Mutating a nanobody against a DUF2087 domain-containing protein

The surface that this nanobody covered was a patch of helix and loop on a DUF2087 domain-containing protein from Actinomycetota. One part of it was hydrophobic, built from alanine, valine, leucine and phenylalanine side chains, and another was polar and carried acidic glutamates.

Target sequence: MTEIPVNRAKRRLVLERLAQEFEPGLRYDERTVNAVLQLFHADHATLRRYLVDEGLLTRAEGVYWRTGGRVGPPAGSYE

Starting nanobody sequence: QVQLVESGGGSVQAGGSLRLSCAASGNISSSYLLGWFRQAPGKEREGVAALKSLLDYTYYADSVKGRFTVSLDNAKNTVYLQMNSLKPEDTALYYCAARSALGLYGLTRPSSYKYWGQGTQVTVSA

The predicted pose of the binder on its target:
């Protein structure tokens, strides 16, 4: 992925794919979230904010966890 | 192609320690997800620990957190599981597993891992 889509619906699909990198039931610190997202795009802070704003991740006190998206197939097909 | 060979299993009394080794042959890079799973009789295989060195990331199941440590020796291409304060409920066949992965998807899911060792038995007596 080289650009974050401007269209919200297309962006949501990308974000749902990225959310698959985070397993429901696990907790991740912000450093780990950033490190994972950096594998897909340099602007990991923007991706992280979108994931929270779209309800795919929830955060509290520097800890993130999955709250949305599918429990399903592996990521990696959107490159 | 990756081949994984576990060793270091055995019998110990509760409270004891064991170190499992998983020697990898083939092309392992820092981007691989490397995991330890275990399966007790009558139970499903469950994730115990995992690491991905590219991300400086380790995972532990709640039941082993604070007692088990996963590590990688890059020079020896070997993954270790140090198991301290062992309990009878840790008795299981322990498997090393690996997959090439971009991120962390499938971290605790056995079906997500491509390469598996044959397993090494750990038996902890009361």
């Amino acid at each position: 992925m080289t650009e974050i889509p401007v269209n919200r619906a297309k962006r949501r699909l990308v974000l749902e794919r990225l959310a698959q990198e985070f397993e429901p039931g696990l907790r991740y610190d912000e450093r780990t979230v950033n490190a994972v997202l950096q594998l897909f795009h340099a602007d990991h802070a923007t991706l992280r904010r979108y994931l929270v704003d779209e309800g795919l991740l929830t955060r509290a006190e520097g800890v993130y966890w999955r709250t949305g998206g599918r429990v399903g197939p592996p990521a990696g097909s959107y490159e | 192609q990756v081949q994984l060979v576990e060793s270091g299993g055995g019998s110990v009394q509760a409270g004891g320690s064991l170190r499992l080794s998983c020697a990898a042959s083939g092309n392992i890079s820092s981007s691989y997800l490397l995991g330890w799973f275990r399966q007790a009789p009558g139970k499903e295989r469950e994730g115990v620990a995992a690491l991905k060195s590219l991300l400086d990331y380790t995972y532990y199941a709640d039941s082993v957190k604070g007692r088990f440590t996963v590590s990688l020796d890059n020079a020896k291409n070997t993954v270790y599981l140090q198991m301290n304060s062992l309990k009878p409920e840790d008795t299981a066949l322990y498997y090393c597993a690996a997959r090439s992965a971009l991120g962390l998807y499938g971290l605790t899911r056995p079906s997500s891992y491509k390469y598996w060792g044959q397993g090494t038995q750990v038996t902890v007596s009361a």

All structures were computed, and each effect described here reflects a model's assessment of the interface, not a measurement. Residues are numbered sequentially along each chain, without an antibody numbering scheme.

At the start, the binder's CDR2 loop laid Leu55 against target Ala35, Val36 and Leu39, Tyr57 against target Tyr28 and Thr32, and Tyr59 against target Leu26. Its CDR3 loop stretched from target Leu39 and Phe40 to the acidic Glu21 and Glu23. Each variant was made from the best design so far and compared with it.

The first variant changed Tyr105 to Val in the binder's CDR3, and the predicted effect was neutral. The tyrosine had rested against target Gln20, Glu21, Pro73 and Pro74 and hydrogen bonded to the backbone of Gly72. Valine kept only the packing and backbone hydrogen bond with Glu21, while binder Arg109 settled against target Pro74. The aromatic ring therefore seemed dispensable, but the starting design remained the best.

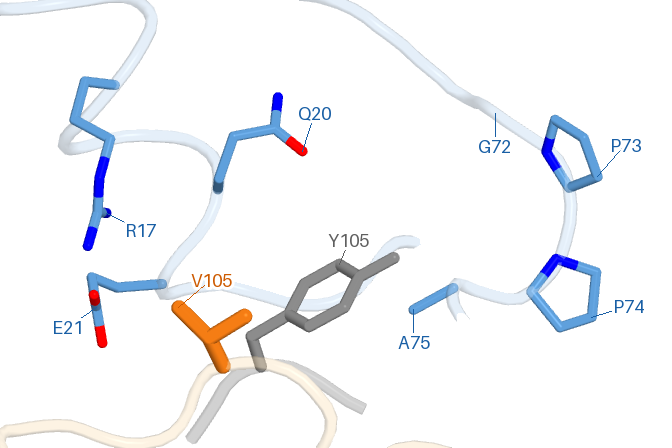
Binder Tyr105 to Val, with the old side chain in gray, the new one in orange, and target residues including Gln20, Glu21, Pro73 and Pro74 in blue. Throughout, dashed lines are the polar contacts of just the one model drawn; only those that persist from model to model count as bonds in the text.

Mutating Tyr105 to Arg came out ahead in the prediction. Arginine preserved the contacts with target Gln20 and Glu21, and traded those at Gly72 to Pro74 for packing against Tyr78 and a hydrogen bond to the backbone of Arg17. Its length and its positive charge near Glu21 may have suited this acidic area, although no salt bridge was seen. Arg105 was carried forward.

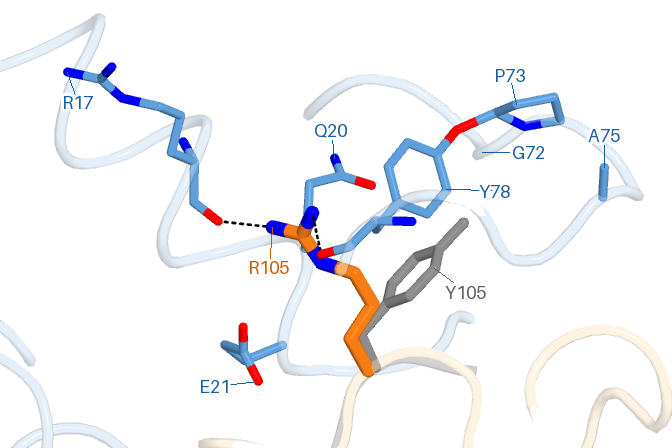
Binder Tyr105 to Arg beside target Arg17, Gln20, Glu21 and Tyr78.

Ser111 to Glu, further along CDR3, left the prediction about level. Serine had only grazed target Pro74, and glutamate only grazed Tyr78. Neither did much at this edge of the interface, and serine stayed.

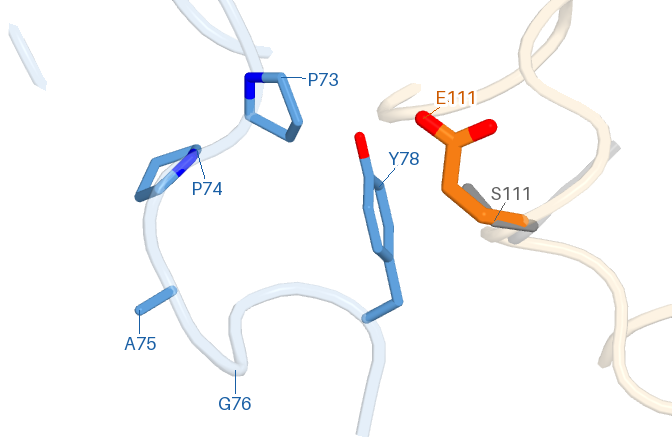
Binder Ser111 to Glu near target Pro74 and Tyr78.

For Gly103 to Met in CDR3, the predicted effect was strongly negative. Glycine had sat in faint contact with target Glu21 and Leu39, and with methionine the binder could no longer be placed reliably. Glycine needs little room and allows backbone angles that other residues resist, so a bulky replacement may have crowded the interface or reshaped the loop. The mutation was discarded.

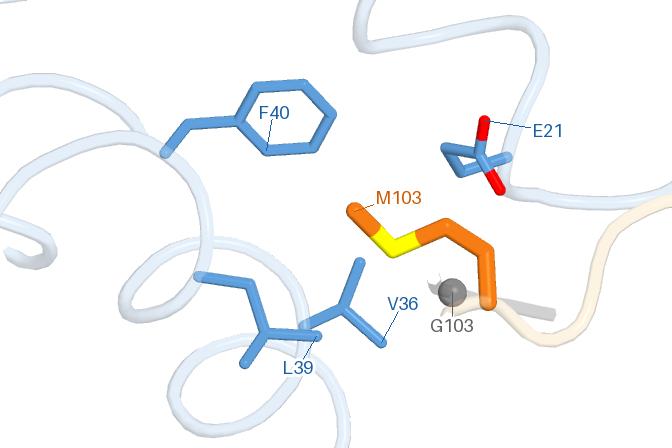
Binder Gly103 to Met with target Glu21, Val36, Leu39 and Phe40.

In CDR2, Tyr57 to Trp was predicted to diminish binding. Tyrosine had lain against target Tyr28 and Thr32, whereas tryptophan kept only Thr32. Packing was also lost between binder Leu55 and target Val36, and between binder Thr108 and target Glu23. Those more distant losses suggested that the larger ring shifted how the nanobody sat, and Tyr57 was retained.

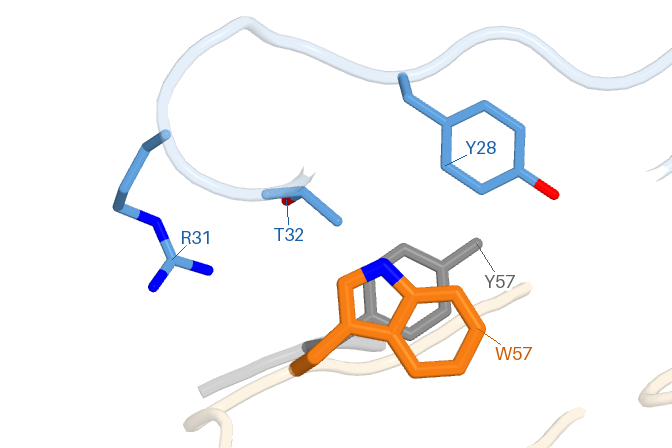
Binder Tyr57 to Trp beside target Tyr28, Arg31 and Thr32.

A variant combining Leu34 to Val in CDR1 with Leu102 to Pro in CDR3 came out about even. Position 34 had no lasting contact with the target in either form. Leu102 had leaned on target Leu39 and Phe40, which proline only brushed. That packing may have been less important than it looked, though the two mutations were not tested separately. Neither was kept.

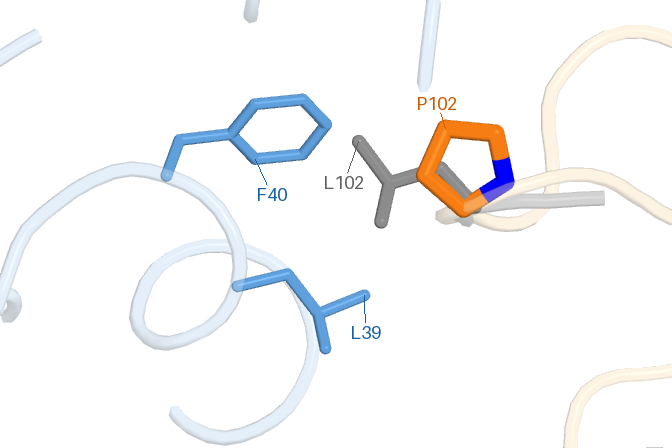
Binder Leu102 to Pro next to target Leu39 and Phe40.

Changing Asp56 to Gly in CDR2 came out behind in the prediction. The backbone hydrogen bond to target Arg31 faded to a light touch, and new packing of binder Leu104 against target Tyr28 did not make up for it. Even a backbone bond can depend on the side chain: glycine may have loosened the loop, and it also removed a negative charge near the arginine. Asp56 stayed.

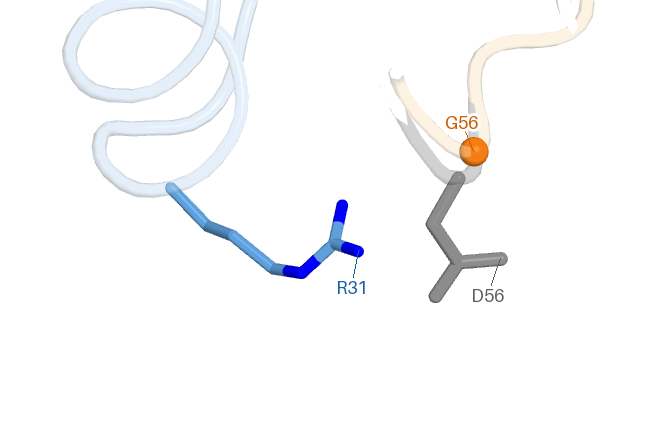
Binder Asp56 to Gly beside target Arg31.

Thr108 to His and Arg109 to Lys, made together in CDR3, had no clear predicted effect. Threonine had held target Glu23 through backbone and side-chain hydrogen bonds, while histidine simply rested against Glu23 and Leu26. Lys109 formed a salt bridge with Glu23 where arginine had made only glancing contacts, and binder Gly106 gained a backbone hydrogen bond to the same glutamate. One way of holding Glu23 had apparently replaced another, and the pair was not adopted.

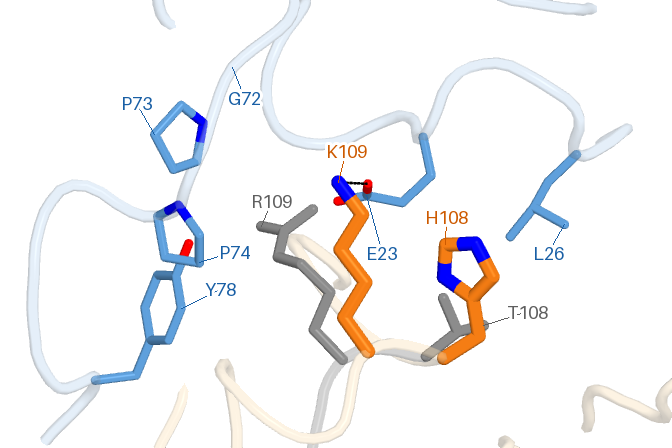
Binder Thr108 to His and Arg109 to Lys with target Glu23, Leu26, Pro74 and Tyr78.

With Ser111 to Ala, the prediction was essentially unchanged. The faint contact with target Pro74 disappeared, which suggested that the serine hydroxyl contributed little. The best design so far still carried Arg105 as its only mutation.

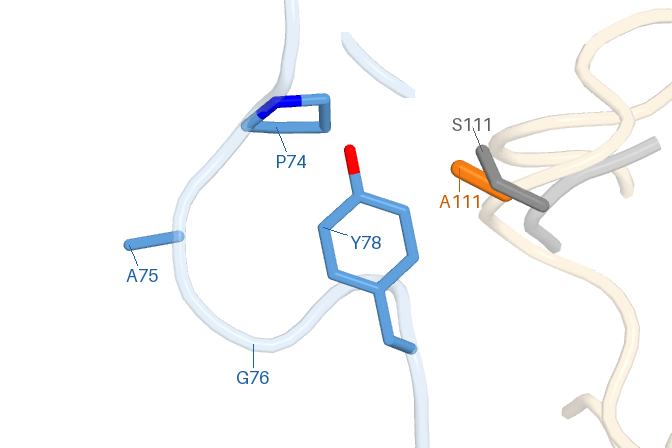
Binder Ser111 to Ala near target Pro74, Ala75, Gly76 and Tyr78.

Leu107 to Lys in CDR3 was predicted to diminish binding sharply. Leucine had only skimmed target Glu23 and Leu26, while lysine made a salt bridge with Glu23 and a hydrogen bond to Tyr28. These attractive-looking contacts did not explain the result. Perhaps leucine supported the fold of the loop, or stripping water from the lysine cost more than its new bonds returned. Leucine was kept.

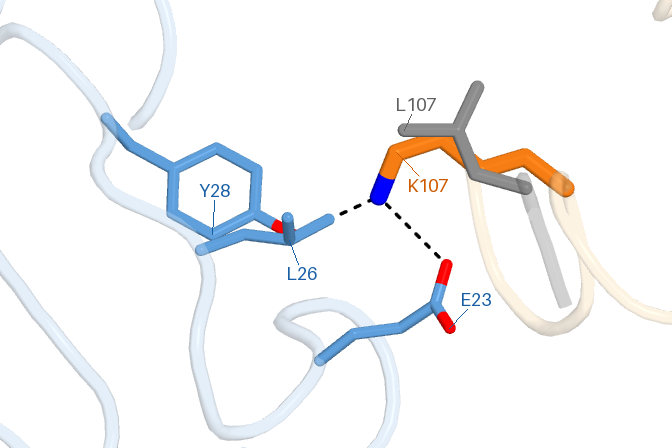
Binder Leu107 to Lys beside target Glu23, Leu26 and Tyr28.

At the base of CDR3, Arg99 to Tyr had a positive predicted effect. Arginine had been in marginal contact with target Glu79, and tyrosine made no consistent contact at all, so the interface offered no direct explanation. An aromatic side chain there might have helped to brace the loop. Tyr99 joined Arg105 in the best design so far.

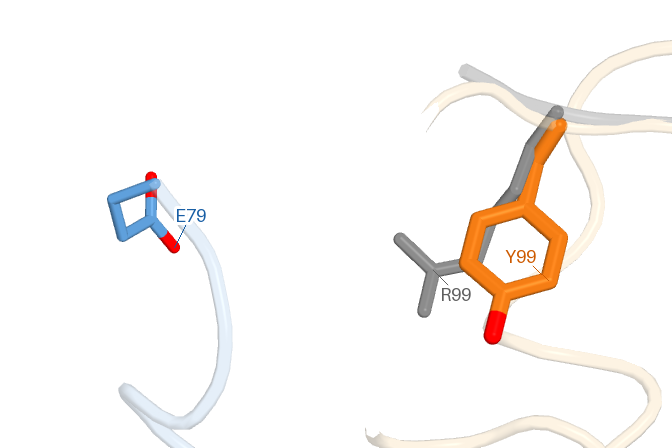
Binder Arg99 to Tyr with target Glu79.

On this new background, Ser111 to Glu made no appreciable difference to the prediction. Neither side chain engaged the target steadily, so the added charge probably faced solvent. The variant was set aside.

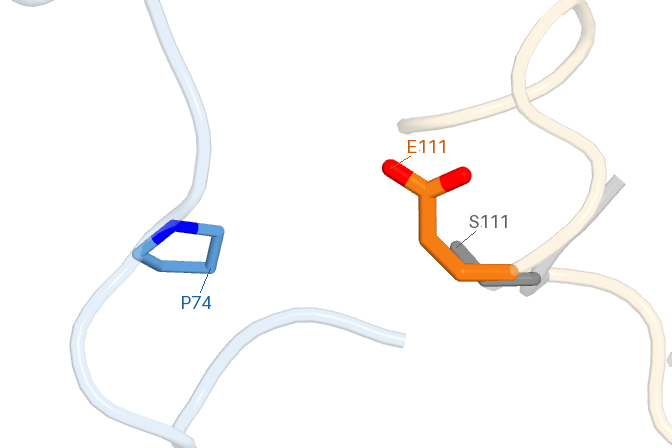
Binder Ser111 to Glu with target Pro74.

Pairing Leu104 to Lys with Arg109 to Thr in CDR3 came out far behind in the prediction. Leu104 had covered target Val36 and made a backbone hydrogen bond to Glu21, while Arg109 now lay against target Pro74. The variant had no dependable placement on the target. A charge pressed against hydrophobic Val36 was a plausible cause, but the loss could not be assigned to either mutation alone. Both were dropped.

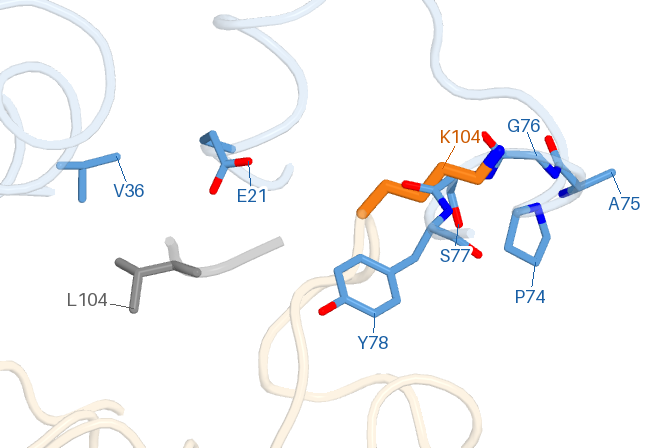
Binder Leu104 to Lys, overlaid on the earlier design's pose, with target residues including Glu21, Val36 and Pro74.

Leu107 to Lys was then made in the design containing Tyr99, and its predicted effect was strongly negative. Here leucine had contributed a backbone hydrogen bond to target Glu23, and with lysine the binder's position became uncertain. A large loss on both backgrounds strengthened the inference that lysine did not suit this part of the loop, and Leu107 stayed.

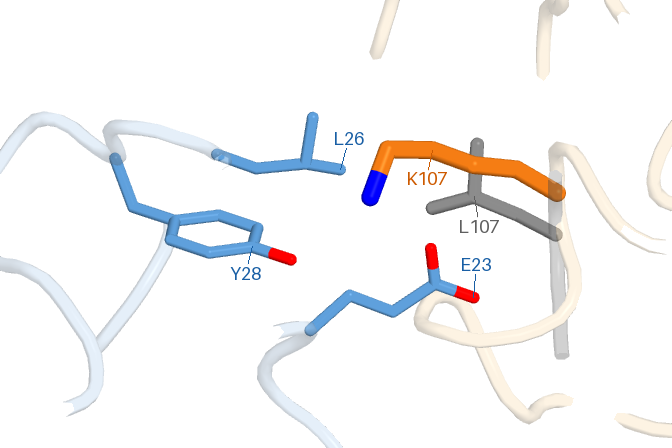
Binder Leu107 to Lys, overlaid on the earlier design's pose, with target Glu23, Leu26 and Tyr28.

Arg109 to Ile came out level with the best design so far. Contact with target Pro74 gave way to packing against Glu23. The position did not appear to need a positive charge, but isoleucine brought no advantage and was not carried forward.

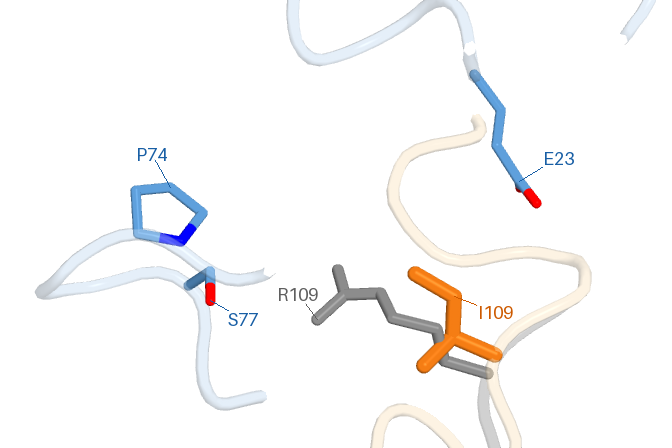
Binder Arg109 to Ile near target Glu23, Pro74 and Ser77.

Together, Leu102 to Arg and Ser111 to Glu in CDR3 were predicted to boost binding. Arg102 lay against target Leu39 and Phe40 as leucine had, and added a hydrogen bond to the backbone of Leu39. Arginine can do both jobs because its hydrocarbon stem ends in a group that donates hydrogen bonds. Position 111 remained out of steady contact, and Glu111 alone had been neutral on this same background, so Arg102 was the likely source of the gain. Both mutations were kept.

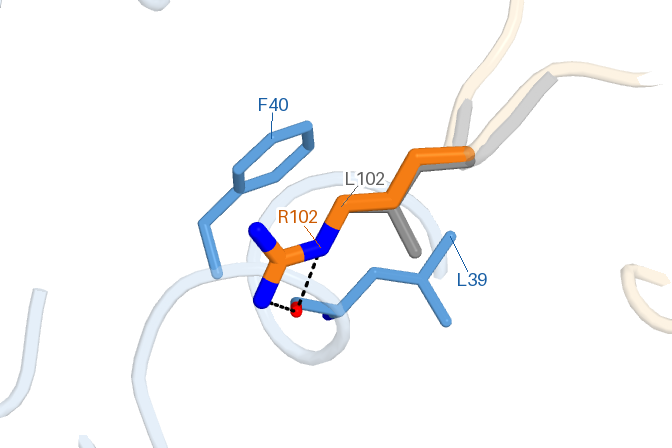
Binder Leu102 to Arg next to target Leu39 and Phe40.

In CDR1, Ser29 to Asp had a neutral predicted effect. Neither residue made lasting contact with the target. Binder Leu104 picked up packing against target Tyr28 with no evident benefit, and Ser29 was retained.

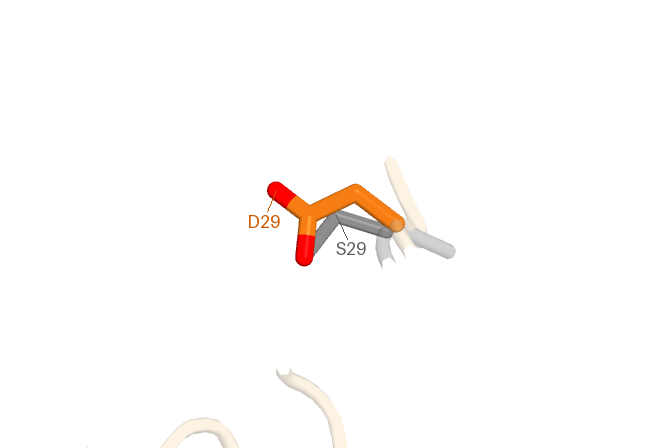
Binder Ser29 to Asp, with no target residue near enough to be drawn.

The best design overall carried Arg99 to Tyr, Leu102 to Arg, Tyr105 to Arg and Ser111 to Glu. It came out far ahead of the starting nanobody in the prediction, and its interface was modelled with confidence.

Final nanobody sequence: QVQLVESGGGSVQAGGSLRLSCAASGNISSSYLLGWFRQAPGKEREGVAALKSLLDYTYYADSVKGRFTVSLDNAKNTVYLQMNSLKPEDTALYYCAAYSARGLRGLTRPESYKYWGQGTQVTVSA

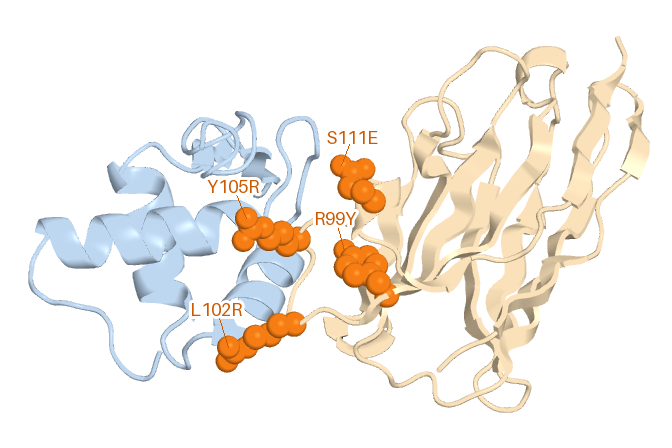
The whole final complex, with the target in pale blue, the binder in pale orange and the side chains that differ from the start as orange spheres.

Overall, the predictions favored a binder that covered the target's hydrophobic patch and made hydrogen bonds around it. In CDR2, that meant Leu55 on target Ala35 and Leu39, Asp56 with its backbone bond to target Arg31, Tyr57 on target Tyr28 and Thr32, and Tyr59 on target Leu26, although positions 55 and 59 were never varied. In CDR3, hydrophobic Leu104 covered target Val36 and bonded through its backbone to Glu21, while the small, polar Thr108 held target Glu23. Long side chains able both to pack and to donate hydrogen bonds were favored on either side of Leu104, with Arg102 at target Leu39 and Phe40 and Arg105 at target Gln20 and Glu21. Away from direct contact, tyrosine was preferred to arginine at binder position 99, and positions 29, 109 and 111 tolerated the single mutations tried.

The predictions disfavored tryptophan at binder position 57 and glycine at 56. They weighed much more heavily against methionine in place of Gly103, lysine in place of Leu107, and the combination of Lys104 with Thr109. They thus favored preserving the glycine and leucines in the middle of CDR3, even where those residues made little contact and a replacement offered a new salt bridge.